# Side-chain replacements in a nanobody against a RelE/ParE family toxin

The target is a bacterial type II toxin-antitoxin system RelE/ParE family toxin.

Target sequence: MSYKIIPTEYFKQQVRRLQKSYPHIRNDLKGLSKILRQNHKAGRALGRGIYKIRLKSSDIPKGKRGGYRVITYVVDEEQKIRLLTIYIKPKKTTITDDEIMRIVQKEGLI

Starting nanobody, numbered sequentially along the chain: EVQLVESGGGVVQPGGSLRLSCVASRIDYILGAIAWYRQTPGNQRDWLATIYGNGDTYYADSVKGRFTVSRDNAKNTVYLQMNSLRPEDTALYYCRDRFWNYWGQGTLVTVSS

Modelled complex:
């Protein structure tokens, strides 16, 4: 029994933007798929089936702080994990509940 | 406070059809992602189908091909069309706002000879 991982259009847009500065992001995202196949609820729970996952960036030098943060929305009954957005620290330090809600609305998930 | 209201339940013969409706108790609340469930006494609620605000639909394997979820945004209503009904479909049927977790009180469907 495996969950289907579904990138939202907003997530894809953020990947395209990040790729300009972090050219190996798509390869780094293969690591995300491995994490989620082992634990579809990986990361810190933010409520309502939403999680925040840390993912290493191969474009950040070893020993420096930073890395990707991926926001997921998990629906167990459908066995689906939606990728809502991605950002990179230190460029963006946090994401607000209001920001997440706007993405959920825009993607038609509410 | 938002409550959902199901309607359209009733008694039907095996092989028959019913259409359930889901509306909000408040006229100003726009239905979002709505999921349908059913429950028999002593059991947990079983997920049947979900329709999202963008129109995407998903179904449990047990009802694929027999049940269809749809929405009419002009009427702010979600429907569950149930065809080829069987005695094992007898249950209390609920709709739920999937994201905000608002529930209805249920509508009873009885399938019997």
């Amino acid at each position: 029994m495996s969950y289907k991982i579904i990138p939202t259009e907003y997530f894809k847009q953020q990947v395209r933007r990040l790729q300009k500065s972090y050219p190996h992001i798509r390869n780094d995202l293969k690591g995300l798929s491995k994490i989620l196949r082992q634990n579809h609820k990986a990361g810190r729970a933010l409520g309502r089936g939403i999680y925040k996952i840390r993912l290493k960036s191969s474009d950040i030098p070893k020993g420096k702080r930073g890395g990707y943060r991926v926001i997921t929305y998990v629906v167990d009954e459908e066995q689906k994990i939606r990728l809502l957005t991605i950002y990179i620290k230190p460029k963006k330090t946090t994401i607000t509940d209001d920001e997440i809600m706007r993405i959920v609305q825009k993607e038609g998930l509410i | 406070e938002v409550q959902l209201v199901e309607s359209g339940g009733g008694v039907v013969q095996p092989g028959g059809s019913l259409r359930l409706s889901c509306v909000a108790s408040r006229i100003d609340y726009i239905l979002g992602a709505i999921a349908w469930y059913r429950q028999t006494p002593g059991n947990q609620r079983d997920w049947l189908a979900t329709i999202y605000g963008n129109g995407d639909t998903y179904y449990a394997d047990s009802v694929k091909g027999r049940f269809t979820v749809s929405r009419d945004n002009a009427k702010n209503t979600v429907y569950l069309q149930m065809n080829s009904l069987r005695p094992e479909d007898t249950a209390l049927y609920y709709c739920r706002d999937r994201f905000w977790n608002y529930w209805g009180q249920g509508t009873l469907v009885t399938v019997s000879s």

All structures and binding outcomes here are predictions from modelled interfaces, not measurements.

## G32A+F99T

The binder's G32, in CDR1, grazes target I110. Its F99, in CDR3, rests against target R48, I50, Y73, M101, V104 and I110, and hydrogen-bonds to R48 through its backbone. Under G32A+F99T, the interface is predicted to become much weaker. No reliable complex emerges, and the starting design remains the incumbent. Threonine probably cannot fill this largely hydrophobic site, though G32A may contribute.

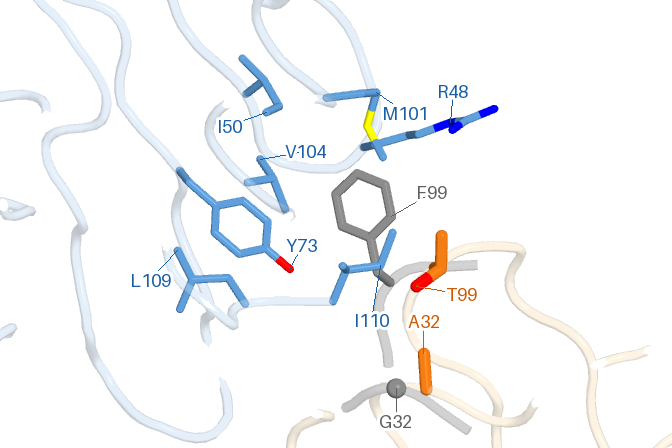
F99T and G32A near target R48, Y73 and I110, with old side chains gray, new ones orange and target residues blue. The close-ups each come from a single predicted structure, whose polar contacts are dashed; only those that persist from model to model count as bonds in the text.

## A33L+Y52N

A33 in CDR1 only brushes target L109 and I110, while Y52 in CDR2 lies against target E78 and L109 and hydrogen-bonds to E78. One would expect this mutant to bind more tightly than the incumbent, and both replacements are carried forward.

L33 settles against target V75 and I110, whereas N52 makes only glancing contacts. The binder's T50 gains a hydrogen bond to target E77 as Y37 loses one, and Y58 gains one to target K80. Better hydrophobic filling by leucine is a plausible cause, but the two replacements are not separated.

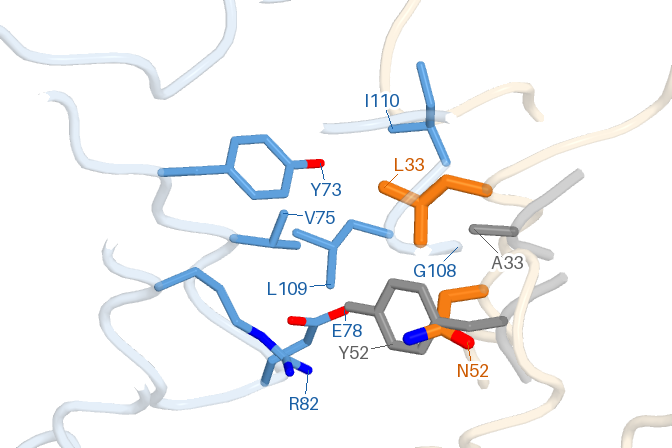
Y52N and A33L beside target V75, E78, L109 and I110.

## L33V

The newly installed L33 contacts target V75 and I110. In the prediction, L33V appears highly detrimental to binding, so leucine stays. The mutant has no dependable placement on the target. Valine is also hydrophobic, but it is shorter and branches next to the backbone, which suggests that reach or shape matters here.

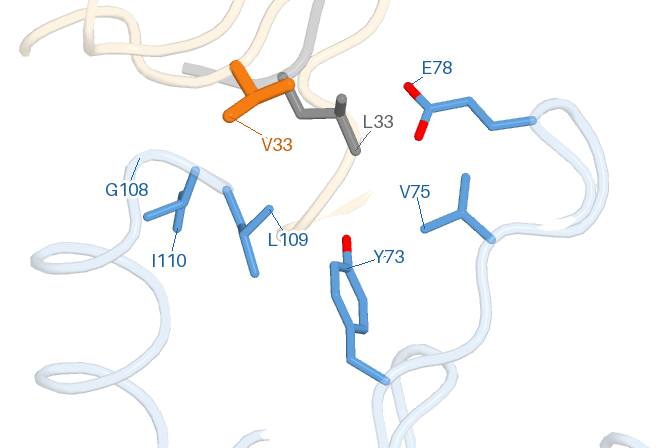
L33V near target V75, L109 and I110.

## R98F+F99Y

R98 in CDR3 leans on target V75 and forms a salt bridge with target E77, and F99 occupies its site around target Y73. As modelled, this mutant may well bind far less tightly than the incumbent, which is retained. Its position on the toxin is unresolved. Phenylalanine cannot form the salt bridge and tyrosine brings a hydroxyl into mostly nonpolar surroundings; either could be responsible.

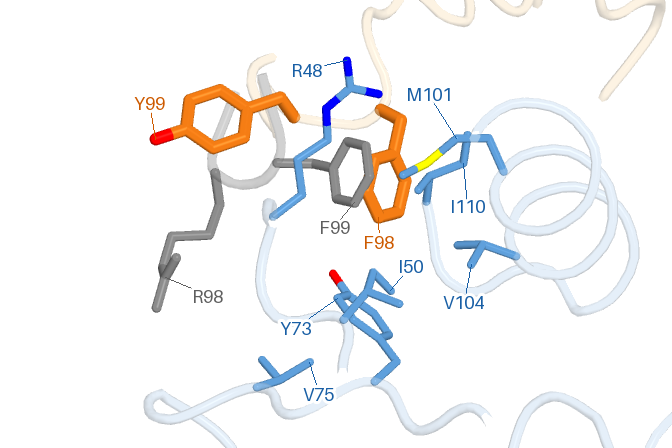
F99Y and R98F among target R48, Y73, V75 and M101.

## G53L

G53 in CDR2 shares a backbone-to-backbone hydrogen bond with target G108. If G53L goes ahead, the incumbent is predicted to be the better binder, so glycine is kept.

L53 reaches target I110, but the binder's L33 loses that contact. The backbone bond at 53 also disappears, along with N54's bonds to target E107 and G108. Despite a new bond from N52 to target E78, the added bulk seems to cost the loop its close fit.

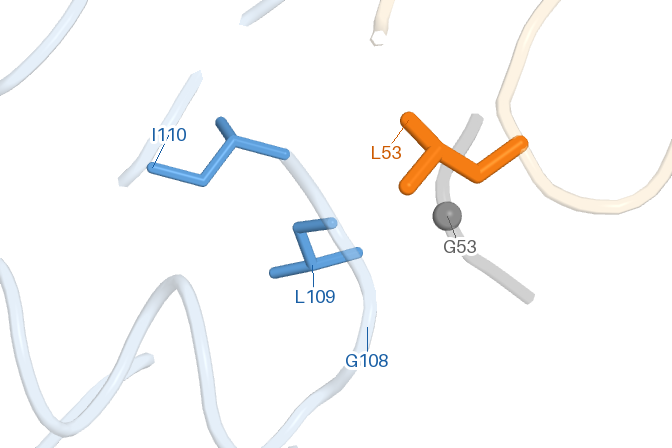
G53L beside target G108, L109 and I110.

## N54Q+F99A

N54 in CDR2 hydrogen-bonds to the backbone of target E107 and G108, while F99 lies among target I50, Y73 and M101. This mutant's predicted engagement with the target likely fades sharply, and it is dropped. The model finds no convincing complex. Alanine would leave the ring's site nearly empty, and the longer glutamine may misplace its amide.

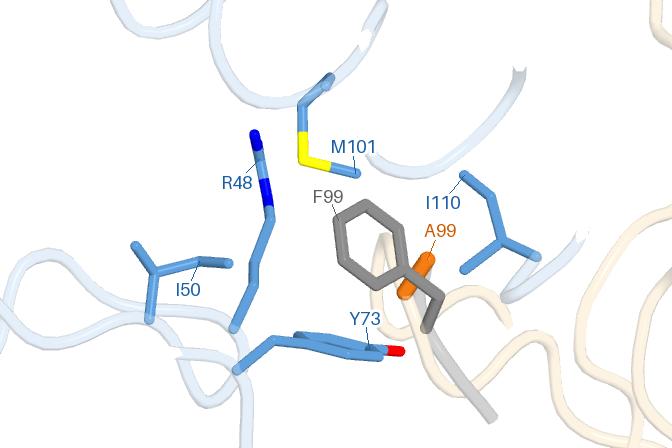
F99A amid target R48, I50, Y73, M101 and I110.

## G32A+T50R

G32 skims target I110, and T50 in CDR2 touches and hydrogen-bonds to target E77. With these replacements, the computed interface becomes far weaker, leaving the incumbent in place. No trustworthy binding arrangement is found. Arginine might seem suited to a nearby glutamate, but it may be too long for the space. G32A, again accompanied, cannot be cleared or blamed.

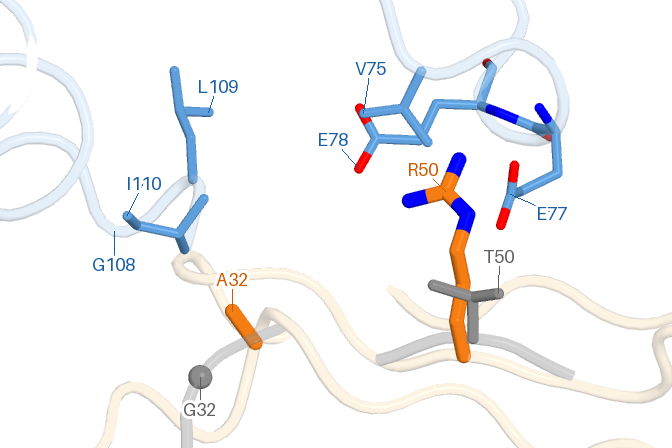
T50R and G32A near target E77, E78 and I110, with the mutant laid onto the earlier design's pose.

## R98L

R98 pairs with target E77 and lies along target V75. One would expect the R98L mutant to bind much more weakly than the incumbent, so arginine remains. The complex can no longer be modelled with confidence. Leucine keeps hydrocarbon bulk but has no charge, and because it is the only replacement, the result points to the salt bridge as an important anchor.

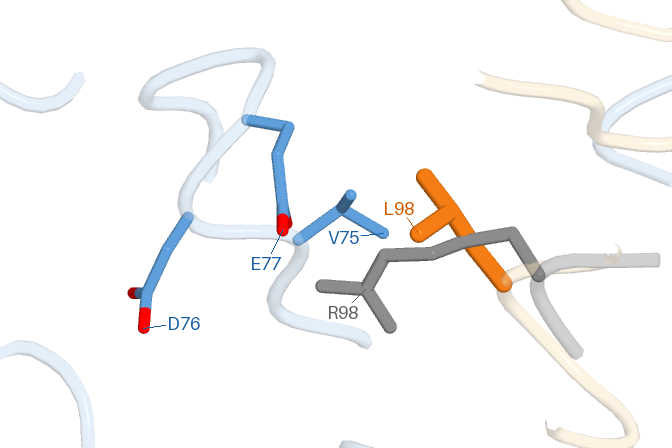
R98L next to target V75, D76 and E77.

## N54R+F99L

N54 holds the target backbone at E107 and G108, and F99 sits between target R48, Y73 and their hydrophobic neighbours. N54R+F99L appears severely detrimental to predicted binding and is set aside. Its docking is uncertain. Leucine lacks the ring's flat face, while arginine may be unable to reproduce asparagine's short-range hydrogen bonding.

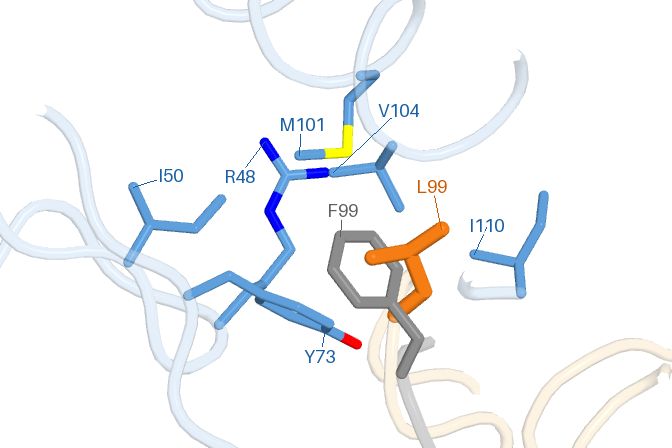
F99L surrounded by target R48, I50, Y73 and M101.

## G53D+Y58N

G53 bonds to the backbone of target G108. Y58, also in CDR2, lies against target E78 and hydrogen-bonds to target K80. By prediction, this mutant may well bind far less tightly than the incumbent, and neither replacement is kept. No credible complex forms in the model. Aspartate may crowd the backbone pairing, and asparagine probably lacks tyrosine's reach.

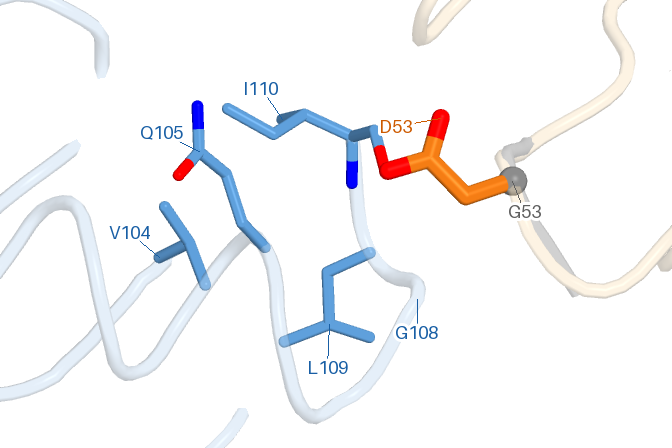
G53D near target G108, L109 and I110, with the mutant overlaid on the earlier design's pose.

## G53S

The binder's G53 meets target G108 through backbone alone. Should G53S go ahead, the incumbent is expected to remain the stronger binder, and it is retained.

S53 touches G108 and hydrogen-bonds to the backbone of target I110, but the original bond is gone. The binder's L33 and R98 lose contact with target V75, and T50 sits less snugly against target E77. Even a small side chain here seems to shift the wider interface.

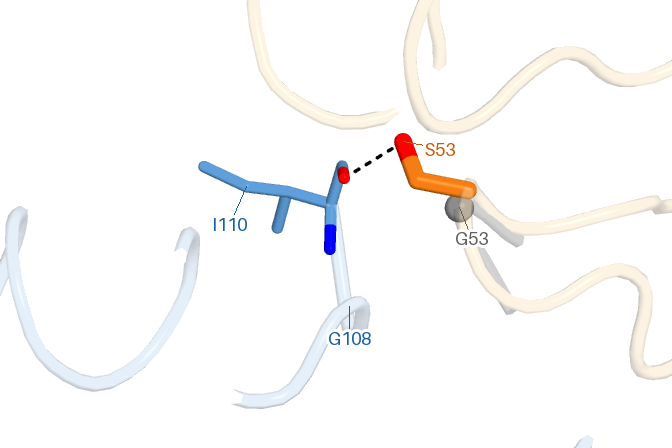
G53S beside target G108 and I110.

## N52D+F99W

N52 lightly touches target E78, R82, G108 and L109, while F99 fills the site lined by target I50, Y73 and M101. The mutant's modelled engagement likely falls away steeply, so the incumbent stands. No reliable binding mode is obtained. Tryptophan may be too large, and aspartate could be repelled by E78.

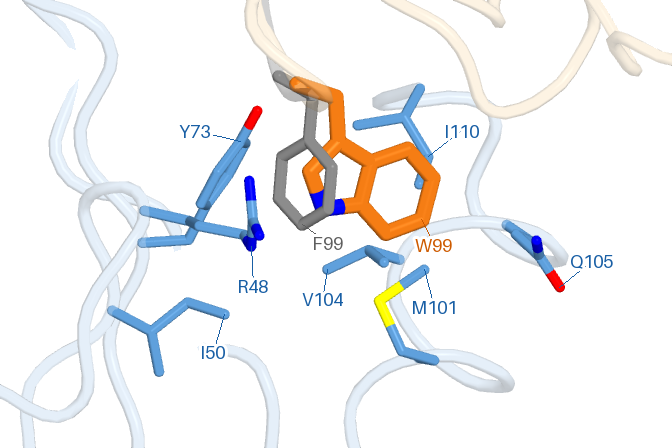
F99W among target R48, Y73, M101 and I110, with the mutant superposed on the earlier design's pose.

## D28S+D56E

D28 in CDR1 has no persistent contact with the target, and D56 in CDR2 only just reaches target R82. Under D28S+D56E, the interface is predicted to become stronger, and this mutant becomes the incumbent.

E56 forms a salt bridge with R82, while S28 still makes no lasting contact. Glutamate's extra methylene probably brings the same charge within pairing distance, although an indirect contribution from D28S cannot be excluded.

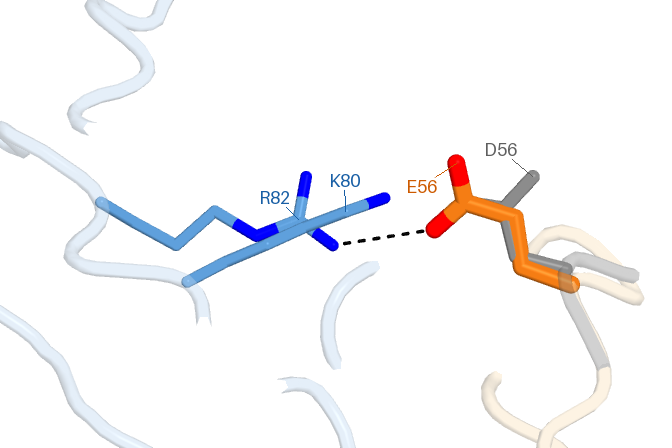
D56E near target K80 and R82.

## L33I+F99W

The binder's L33 and F99 both touch target I110, with F99 also contacting target R48, I50, Y73 and M101. One would expect this mutant to bind far more weakly than the incumbent, and it is discarded. The model cannot place it securely. Isoleucine branches near the backbone as valine does, and tryptophan may overfill its site, so both are suspects.

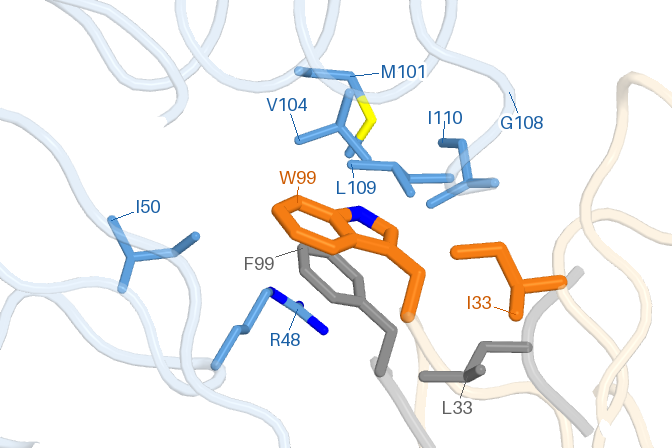
F99W and L33I near target R48, M101 and I110.

## N54Y+Y58T

N54 hydrogen-bonds to the backbone of target E107 and G108, and Y58 contacts target E78 and K80. Computationally, N54Y+Y58T appears very damaging to binding, and the incumbent is unchanged. The bound arrangement is left in doubt. A ring at 54 may disturb the close backbone contacts, while threonine at 58 is probably too short to reach K80.

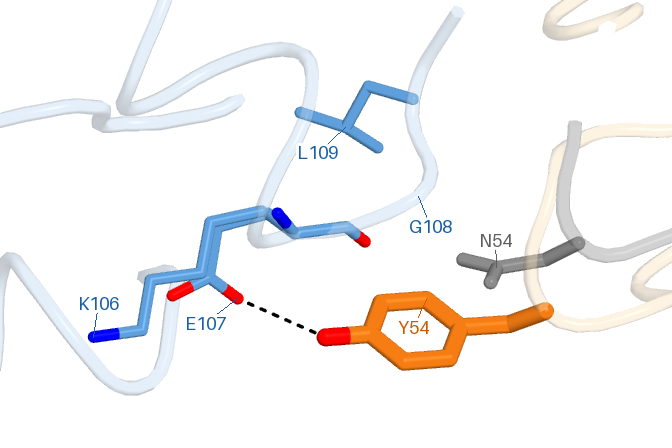
N54Y alongside target K106, E107, G108 and L109.

## N52K

N52 sits at the edge of contact with target E78, R82, G108 and L109. Taken alone, N52K may well bind much less tightly than the incumbent in the model, so asparagine stays. No well-defined complex results. Asparagine's faint contacts do not explain so large a loss, though lysine's charge might sit poorly near R82.

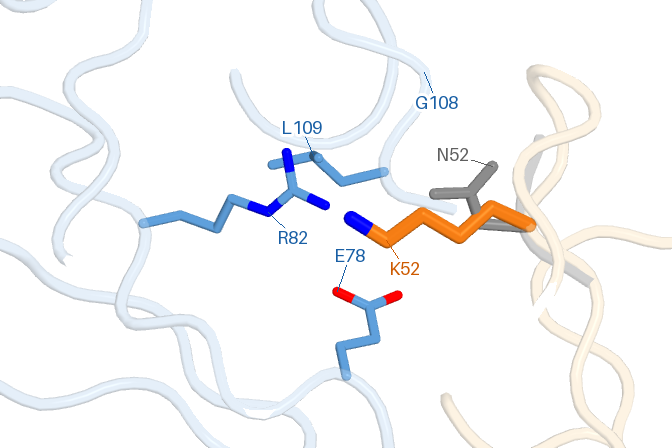
N52K near target E78, R82 and L109, with the mutant placed onto the earlier design's pose.

## T50L

The binder's T50 rests against target E77 and hydrogen-bonds to it. If T50L goes ahead, the incumbent is predicted to be outperformed, and leucine is carried forward.

L50 gives up the hydrogen bond and lies against target E78. A glutamate has a hydrocarbon stem as well as a charged tip, and leucine may cover that stem well. The lost bond may matter little because the binder's R98 already pairs with E77.

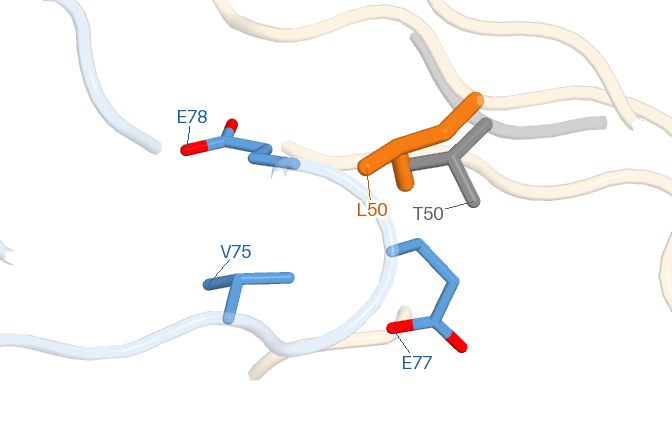
T50L beside target V75, E77 and E78.

## R98N+F99I

R98 contacts target V75 and forms a salt bridge with target E77, next to F99 in its hydrophobic site. This mutant's predicted engagement likely fades greatly, and it is not adopted.

N98 merely grazes E77. I99 keeps target R48, Y73 and I110 but loses I50, M101 and the backbone bond to R48. The binder's W100 also leaves M101, L33 leaves I110, and E56 comes close to the like-charged target E78. Weakening both CDR3 anchors probably loosens their surroundings.

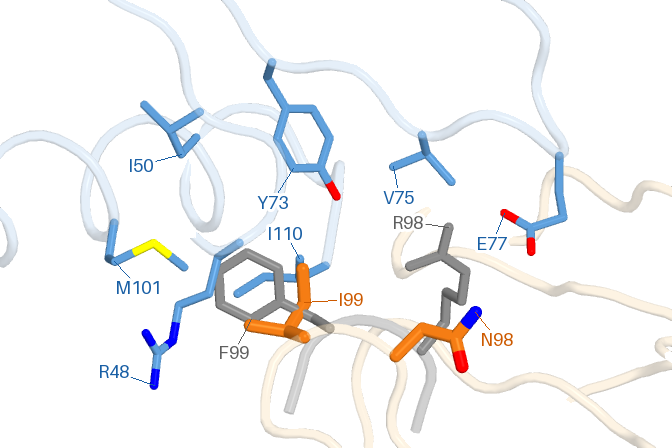
F99I and R98N among target R48, Y73, E77 and I110.

## L50F+E56G

L50 lies against target E78, and E56 forms a salt bridge with target R82. Under L50F+E56G, the interface is expected to become much weaker, so the incumbent holds.

F50 spreads across target V75, E77 and E78, but G56 has no lasting contact, and the binder's G53 and N54 lose their bonds to the target backbone. The ring may wedge CDR2 away, or the missing salt bridge may release it. Broader contact at one position need not improve the whole.

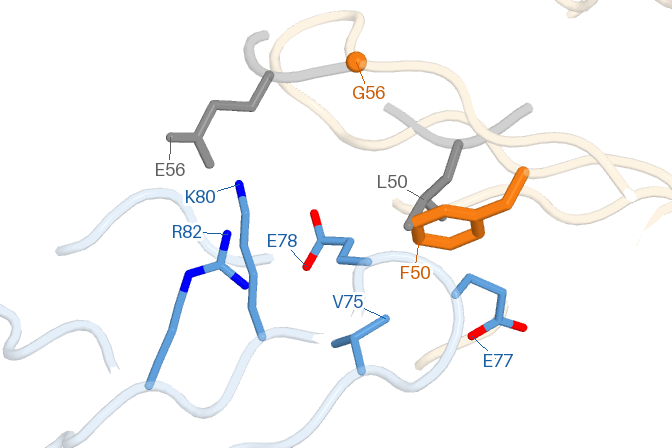
L50F and E56G near target V75, E77, E78 and R82.

## What this target wants from a binder

The best design carries D28S+A33L+T50L+Y52N+D56E. It is predicted to bind far better than the starting nanobody, with a confidently modelled interface.

Final sequence: EVQLVESGGGVVQPGGSLRLSCVASRISYILGLIAWYRQTPGNQRDWLALINGNGETYYADSVKGRFTVSRDNAKNTVYLQMNSLRPEDTALYYCRDRFWNYWGQGTLVTVSS

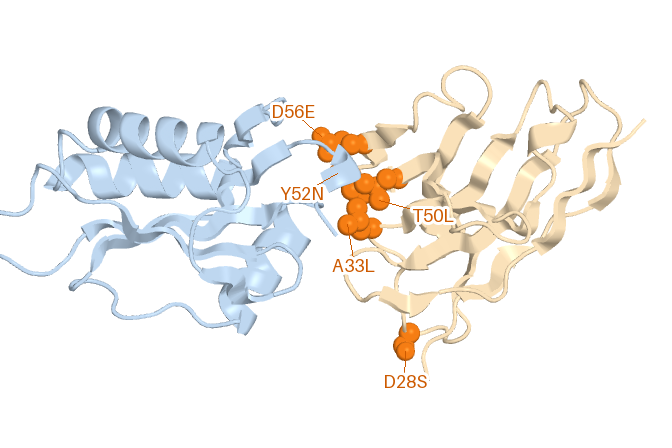
The whole final complex, with the target pale blue, the binder pale orange and side chains that differ from the start as orange spheres.

In CDR3, the predictions favor arginine at 98 to pair with target E77, and phenylalanine at 99 against target R48, I50, Y73, M101 and I110, with W100 alongside on R48 and M101. Every mutant altering F99 fares much worse, though each carries a second replacement.

In CDR2, they favor glycine at 53 and asparagine at 54 for hydrogen bonding to the target backbone around G108. Glutamate at 56 reaches target R82, and tyrosine at 58 bonds to target K80 and R82. Leucine suits both 50, against target E78, and CDR1 position 33, against target I110, while framework W47 rests on target E77.

The clearest things to avoid, each tested alone, are valine at 33, lysine at 52, leucine or serine at 53, and leucine at 98. Overall, the predictions favor side chains of well-matched length and shape that preserve the salt bridges and leave the backbone pairing undisturbed.